Client: The target is plasmid pRiA4b ORF-3 family protein: MSLRDVEPEVWRRIVVRSEMPLRKLSLALERAMGWEGYHLHLFDVAGVLFGEPDEDADYMIHENAAAVKHLLPRVGASLRWDYDFGDGWEHDVVVEAIESAVDGKRYPVCLDGARACPPEDCGGTSGYERLLAALADPNDPEHERLVEWAPDGFDPQVFDLVAANRRLRAR

The starting nanobody, numbered sequentially like the target, is: EVQLVESGGGLVQAGGSLRLSCVASGITFSTLFLAWYRQPPGNERDWVATIFDGDPYYADSVKGRFTVSRDNAKNTLYLQMNSLEPEDTATYYCWDNDAYIWGQGTLVTVSS

A model of the two together, with the target as the first chain:
């Protein structure tokens, strides 16, 4: 999974069961990424939308009707996962491998990744670029304000694999 | 050999109707996820309609005019297109998401 339109690239490599319900996949993507789950999401498979439709969204398929294998049946299959319709965070999800589950191993699991998740409500890709610029320059007019606003201990260059897996195992 | 073969395209006047068919060979359409896409000349491929787990879904641009259906006995996916508009001109493709394959496409031309 790679966060779209963010430089340097923010990404995660996770393993999920192919039978995983799509609702649980969304939770796994949030947790692997570091999103706090405050916002709505959807899955986009070449224009076919899966999510939690309201009464006016009869073009959207209920995610409860689907599992990972229904959307991503083979290596190279992909979808877009969108988080927070206001900030517009788009993620490219691509199948890199399909393997037999290892007996005794727990899934989902995060194997690798790079960089921190953008803070919730930072204003999408534009707001995040502004945040990074301000944090990098002590002379920026907004430096002190945005340092105080940013989550405690936020470091945009750091990915914590142990923390990602702790979030994936949480109930 | 596994393939999807679309048919039923052609030239039609605005307001007319066409029925597209997609026949699977080498596999059975036993999937949960079948779709129609279209590629207008010089443009990207756009989603048109889906049958997912027996239920039909439509893009807003075709809702009320197009009907997707399947006949399991004939291993065939259909797209009934009514009230055709010049903007519906495209090559129409059948998609089987489980097999992860496209058909070859059938050209629909709607003249004003």
């Amino acid at each position: 999974m790679s966060l779209r339109d963010v430089e340097p690239e923010v990404w995660r490599r996770i393993v999920v069961r192919s039978e995983m319900p799509l609702r649980k996949l969304s939770l796994a993507l949030e947790r692997a990424m570091g999103w706090e789950g405050y916002h709505l999401h959807l899955f986009d498979v070449a224009g076919v939308l899966f999510g939690e439709p309201d009464e006016d969204a009869d073009y959207m398929i209920h995610e409860n009707a689907a599992a990972v294998k229904h959307l991503l049946p083979r290596v190279g299959a992909s979808l877009r996962w969108d988080y927070d319709f206001g900030d517009g965070w788009e993620h490219d999800v691509v199948v890199e491998a399909i393997e037999s589950a290892v007996d005794g191993k727990r899934y989902p699991v995060c194997l690798d990744g790079a960089r921190a998740c953008p803070p919730e409500d930072c204003g999408g890709t534009s707001g995040y670029e502004r945040l990074l610029a301000a944090l990098a320059d002590p002379n920026d007019p907004e430096h002190e304000r945005l340092v105080e606003w940013a989550p405690d201990g936020f470091d945009p260059q750091v990915f914590d694999l142990v923390a990602a897996n702790r979030r994936l195992r949480a109930r | 050999e596994v393939q999807l073969v679309e048919s039923g395209g052609g030239l039609v006047q605005a307001g007319g109707s066409l029925r597209l068919s997609c026949v699977a060979s080498g596999i059975t359409f036993s999937t949960l996820f079948l779709a129609w896409y279209r590629q207008p000349p010089g443009n990207e491929r756009d989603w048109v309609a889906t049958i997912f787990d027996g239920d039909p879904y439509y893009a807003d641009s075709v809702k009320g005019r197009f009907t997707v259906s399947r006949d399991n006995a004939k291993n065939t996916l259909y797209l009934q297109m009514n009230s055709l508009e010049p903007e519906d001109t495209a090559t129409y493709y059948c998609w089987d998401n489980d097999a992860y394959i496209w058909g070859q496409g059938t050209l629909v031309t709607v003249s004003s």

Consultant: All structures and binding effects here are computed, not measured.

Client: What does p.Leu32Thr do?

Consultant: It ranks better and becomes the parent sequence. In CDR1, threonine rests against target His70 as leucine did. A smaller, more polar side chain may suit that histidine, though the contacts show no difference.

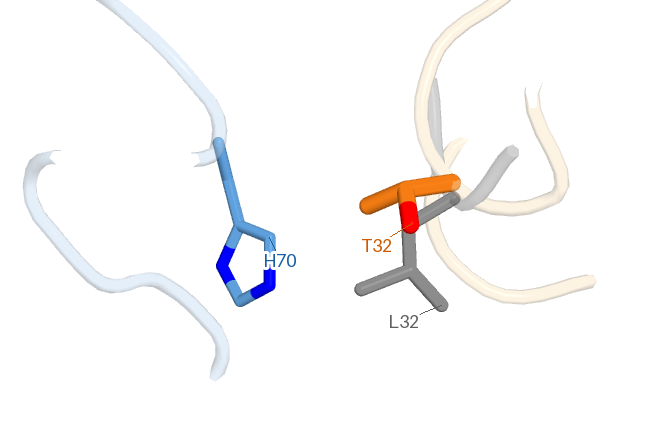
p.Leu32Thr beside target His70, with the old side chain gray, the new one orange and target residues blue. Throughout, dashed lines are the polar contacts of just the one model drawn; the description keeps to bonds found in a majority of the models.

Client: And p.Phe33Leu+p.Tyr58Leu?

Consultant: The pair ranks far worse. In CDR1, Phe33 covers target Val45, Val48 and Phe50, whereas leucine reaches only Ala46. In CDR2, position 58 loses its light touch on target Tyr59, and framework Tyr37 loses its hydrogen bond to target Ala46. That greasy patch may need a broad ring.

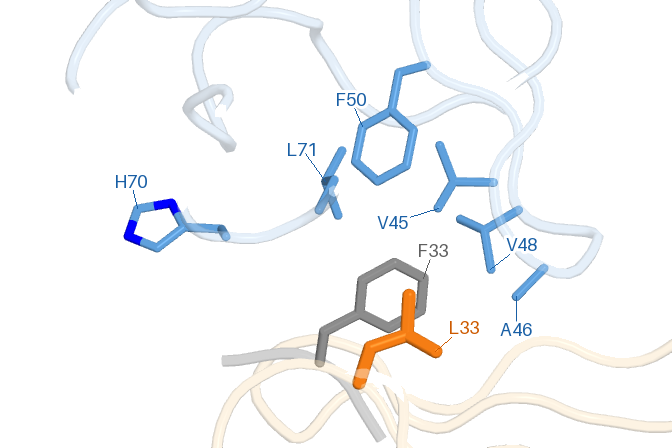
p.Phe33Leu with target Val45, Ala46, Val48 and Phe50.

Client: What about p.Phe33Ile+p.Tyr58Met?

Consultant: These edits are expected to reduce affinity greatly. Ile33 only grazes target Val45 and Ala46, and Met58 finds no lasting partner. Hydrophobicity alone seems insufficient at 33, although both steps also remove the binder's Tyr58.

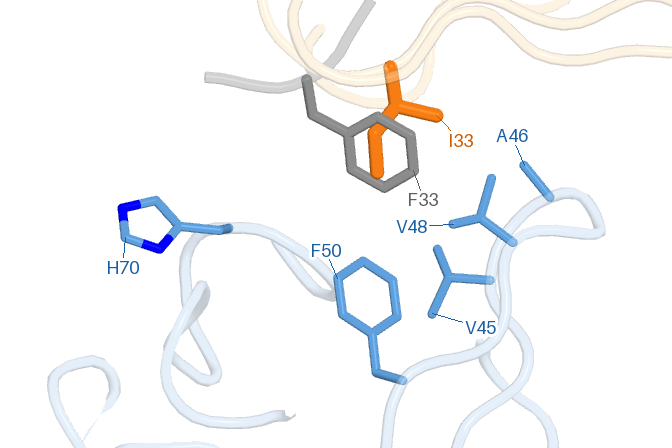
p.Phe33Ile near target Val45, Ala46, Val48 and Phe50.

Client: How does p.Thr32Tyr+p.Asn97Leu fare?

Consultant: Far worse than the parent sequence. Tyr32 still meets target His70. In CDR3, Asn97 hydrogen-bonds to the backbone of target His70 and Leu71, while leucine can only lean on Leu71. The lost bonds are a plausible cause, as is extra bulk at 32.

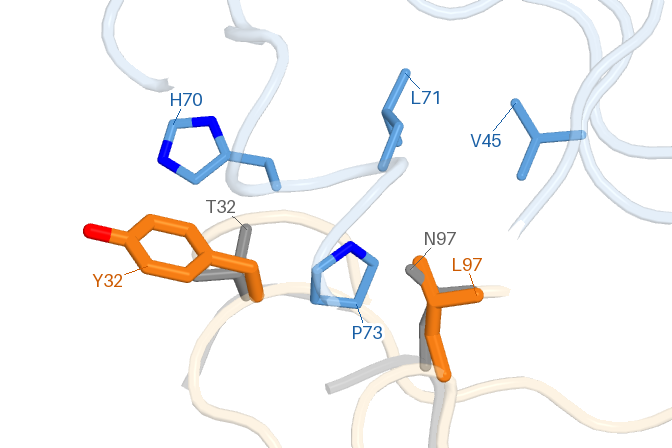
p.Thr32Tyr+p.Asn97Leu around target His70 and Leu71.

Client: What happens with p.Tyr100Ala?

Consultant: It ranks worse. This CDR3 tyrosine lies against target Pro73, Arg74 and Ala77 and hydrogen-bonds to the Ser78 backbone. Alanine retains only the Arg74 contact, and binder Ala99 loses its backbone bond to that arginine. A methyl group apparently cannot fill the ring's place.

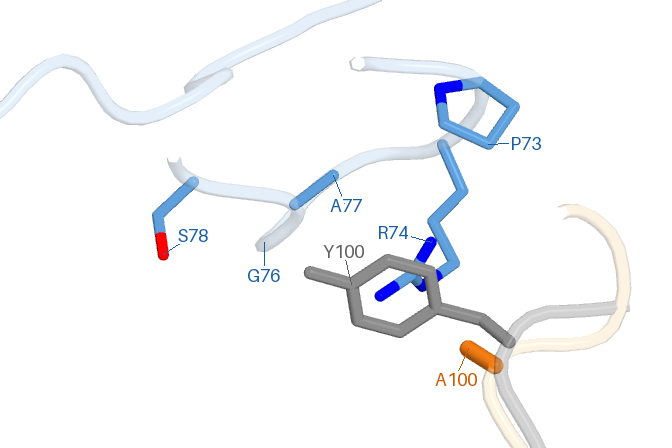
p.Tyr100Ala with target Pro73, Arg74, Ala77 and Ser78.

Client: And p.Tyr100Lys?

Consultant: A large drop in affinity is expected. The complex has no reliable predicted arrangement, so lysine's contacts are unknown. Trading a flat ring for a flexible positive chain near target Arg74 could be unfavorable.

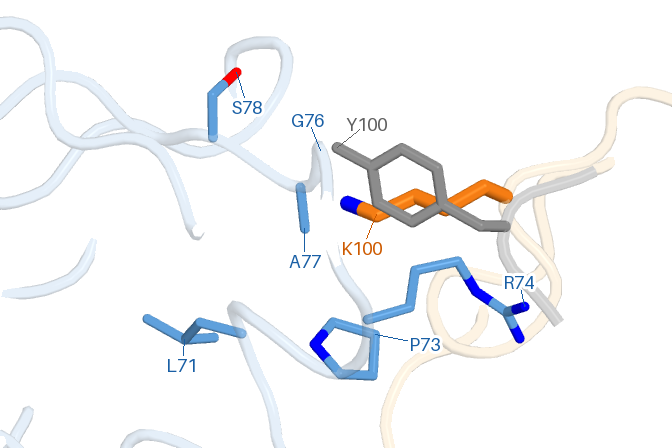
p.Tyr100Lys near target Pro73, Arg74, Ala77 and Ser78.

Client: What comes of p.Phe52Leu+p.Asp98Arg?

Consultant: That variant ranks worse. In CDR2, Phe52 spans target Phe50, Ile61, Ala65, Ala66 and His70; leucine keeps just Ala65 and His70. In CDR3, Arg98 preserves the backbone bond to target Arg74 and adds Pro73, but framework Lys63 loses its salt bridge to target Asp58. Poorer filling at 52 may contribute.

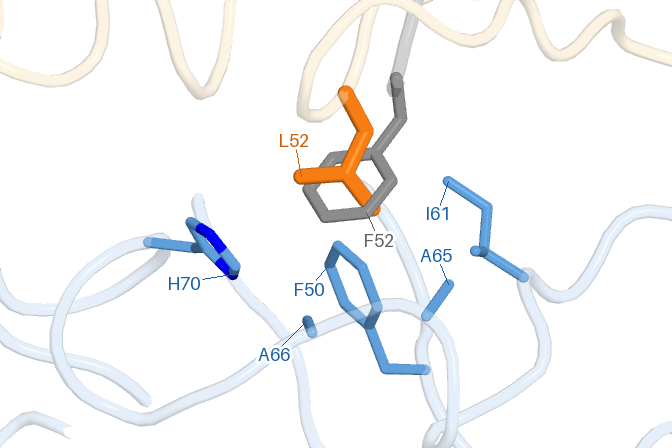
p.Phe52Leu among target Phe50, Ile61, Ala65, Ala66 and His70.

Client: How about p.Asp55Thr+p.Asp98Leu?

Consultant: Together they are expected to enhance affinity, and both enter the parent sequence. Position 55 in CDR2 has no stable partner either way. Leu98 gives up the backbone bond to target Arg74 and merely brushes it and Pro73. The contacts don't explain the gain, though shedding two negative charges might help against an acidic target.

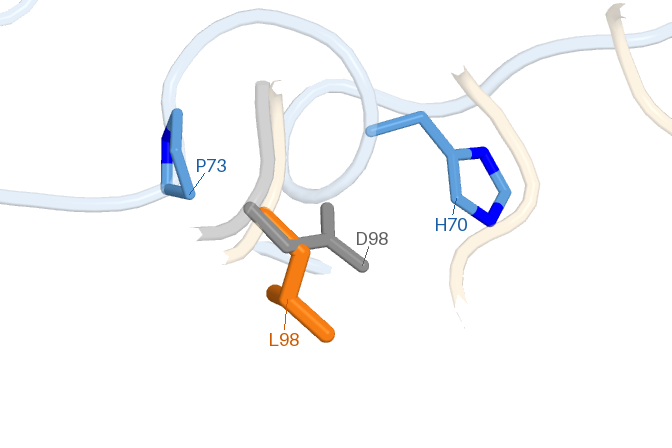
p.Asp98Leu near target His70 and Pro73.

Client: What does p.Phe33Met+p.Tyr57Leu give?

Consultant: A far worse ranking. Met33 holds only Val48 of the target's hydrophobic patch. In CDR2, Tyr57 lies on target Met60 and Ile61, while leucine keeps only Ile61. Thinner coverage at either site could be responsible.

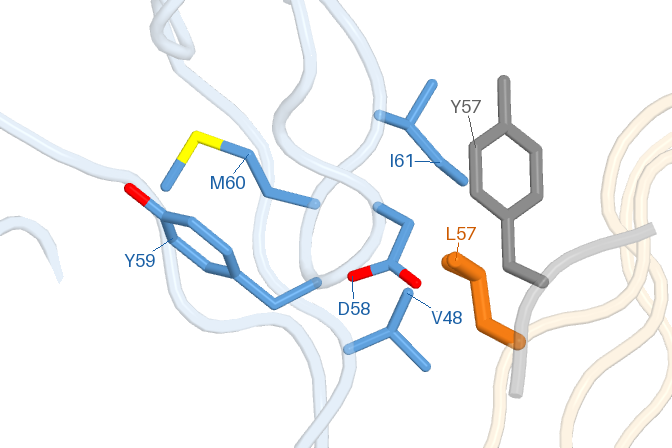
p.Tyr57Leu beside target Met60 and Ile61.

Client: And p.Phe52Arg+p.Tyr57Arg?

Consultant: This ranks far worse, with no dependable placement of the binder. Both rings previously faced largely nonpolar surface around target Ile61, where charged groups would probably be costly to bury.

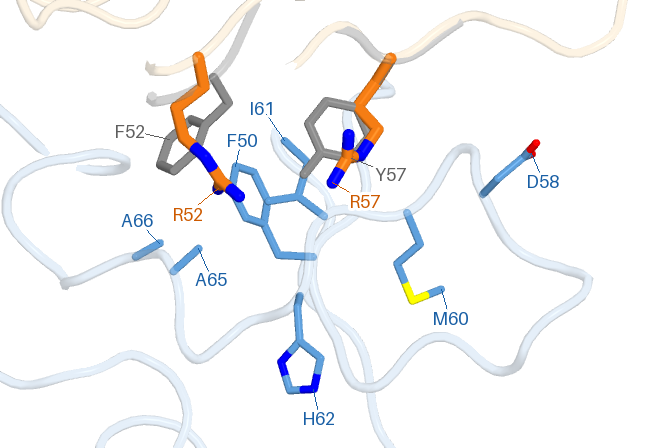
p.Phe52Arg+p.Tyr57Arg laid onto the parent sequence's pose, near target Phe50, Met60 and Ile61.

Client: What of p.Thr31Asp+p.Phe52Leu?

Consultant: Affinity is expected to fall. Position 31 in CDR1 makes no consistent contact before or after. Leu52 keeps most of the ring's partners but again loses target Ile61, and binder Lys63 again loses its salt bridge. This points toward phenylalanine at 52, without isolating it.

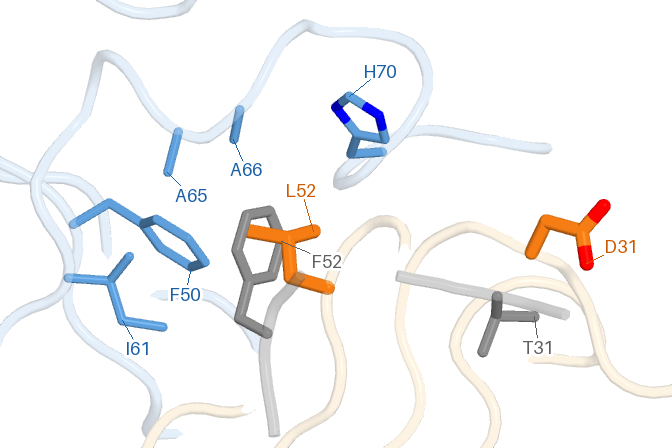
p.Thr31Asp+p.Phe52Leu, shown with target Phe50, Ile61, Ala65, Ala66 and His70.

Client: How does p.Thr50Trp+p.Leu98Phe compare?

Consultant: It ranks far worse. In CDR2, Thr50 just skims target Val48 and Ile61. Tryptophan presses on target Val48 and Phe50, but binder Phe33 loses Val45 and Val48, suggesting that the larger ring crowds it out. Phe98 remains as peripheral as leucine.

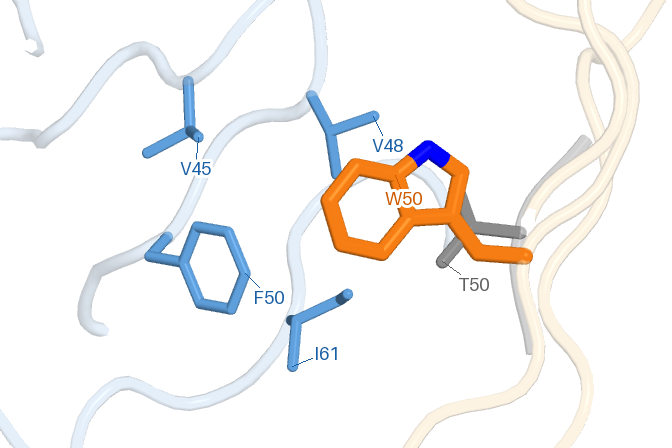
p.Thr50Trp against target Val45, Val48, Phe50 and Ile61.

Client: And p.Tyr57Leu+p.Leu98Met?

Consultant: The ranking is about the same, so the parent sequence stays. Here Leu57 keeps target Met60 and Ile61 and adds Tyr59, while Met98 reaches target His70. Leucine can evidently serve at 57 in this setting, which makes Met33 the likelier culprit in the earlier pairing.

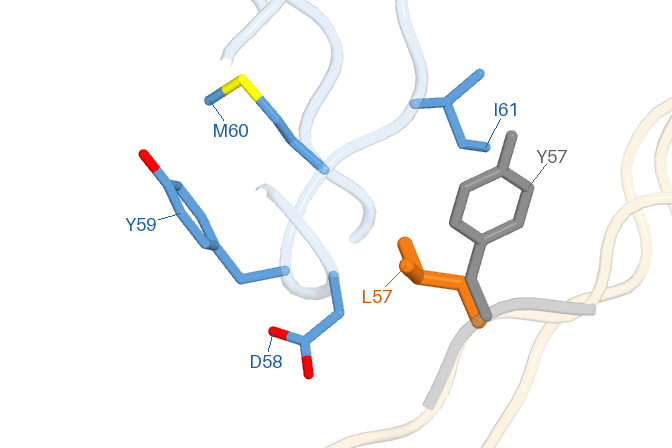
p.Tyr57Leu with target Tyr59, Met60 and Ile61.

Client: What about p.Tyr58Val+p.Asn97Asp?

Consultant: These are expected to reduce affinity sharply, and no trustworthy pose emerges. Aspartate lacks the amide hydrogens that asparagine can offer the backbone of target His70. That may matter, but valine also replaces the tyrosine beside target Tyr59.

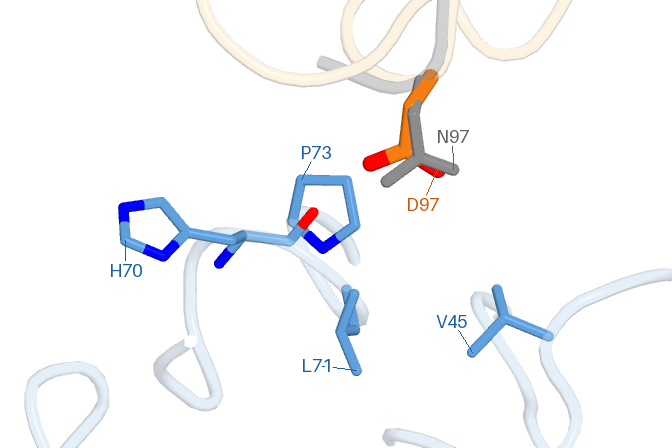
p.Asn97Asp near target His70 and Leu71.

Client: What is the effect of p.Thr31Pro+p.Tyr58Arg?

Consultant: The variant ranks better, and both edits join the parent sequence. Where tyrosine only brushed target Tyr59, Arg58 forms a salt bridge and a backbone-to-backbone hydrogen bond with target Asp58. Pro31, like threonine, has no regular partner. The charge pairing is the visible explanation, though proline may help by stiffening CDR1.

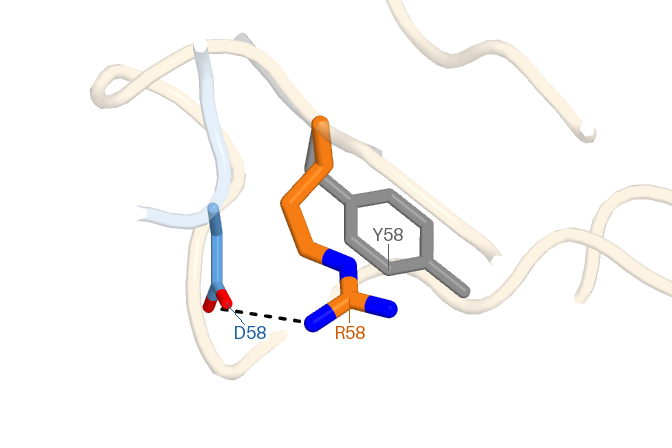
p.Tyr58Arg beside target Asp58.

Client: And p.Thr55Asp+p.Leu98Pro?

Consultant: That ranks worse and is dropped. Position 55 still has no steady partner, and Pro98 grazes target Pro73 as leucine does, so the contacts offer no explanation. The restored negative charge or a constrained CDR3 backbone could be at fault.

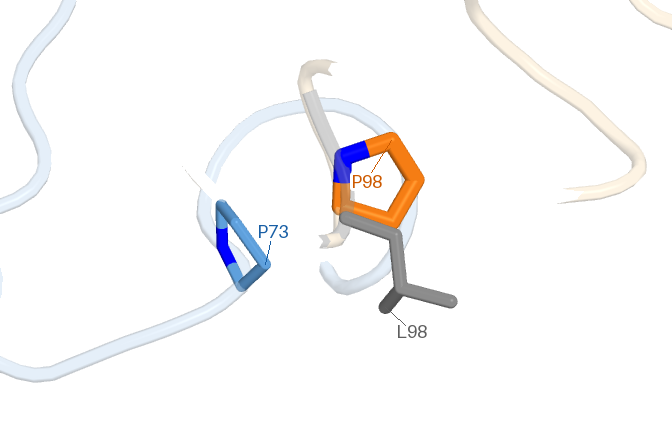
p.Leu98Pro next to target Pro73.

Client: Which design is best overall?

Consultant: The one carrying p.Thr31Pro+p.Leu32Thr+p.Asp55Thr+p.Tyr58Arg+p.Asp98Leu. It ranks far better than the start, with a confidently predicted interface.

Its sequence is: EVQLVESGGGLVQAGGSLRLSCVASGITFSPTFLAWYRQPPGNERDWVATIFDGTPYRADSVKGRFTVSRDNAKNTLYLQMNSLEPEDTATYYCWDNLAYIWGQGTLVTVSS

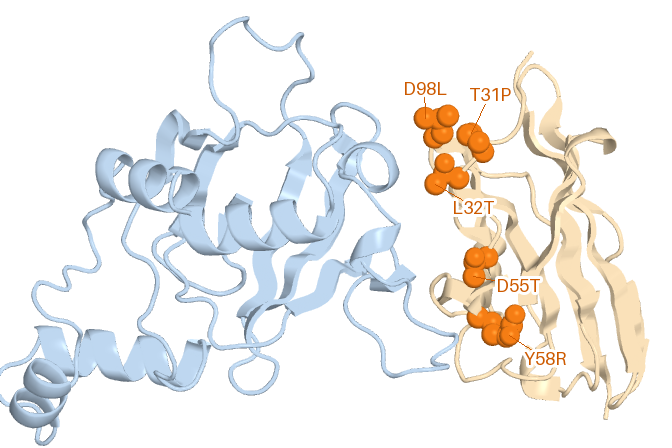
The final complex, with the target pale blue, the binder pale orange and the changed side chains as orange spheres.

Client: So what does this target want from a binder?

Consultant: The predictions favor aromatic rings at three binder positions: Phe33 over target Val45, Val48 and Phe50, Phe52 between target Ile61 and His70, and Tyr100 along target Pro73, Arg74 and Ala77. Position 57 suits a hydrophobic side chain against target Met60 and Ile61, while framework Tyr37 and Trp47 cover the stretch from target Ala46 to Val48.

Around that core, they favor a small polar Thr32 beside target His70, Asn97 bonding to the target backbone, and a positive Arg58 facing target Asp58. They disfavor smaller or charged replacements for the three rings, bulk at binder position 50, and possibly acidic residues at 55 and 98. Only the edits at 32 and 100 appear on their own, so the other preferences are less certain.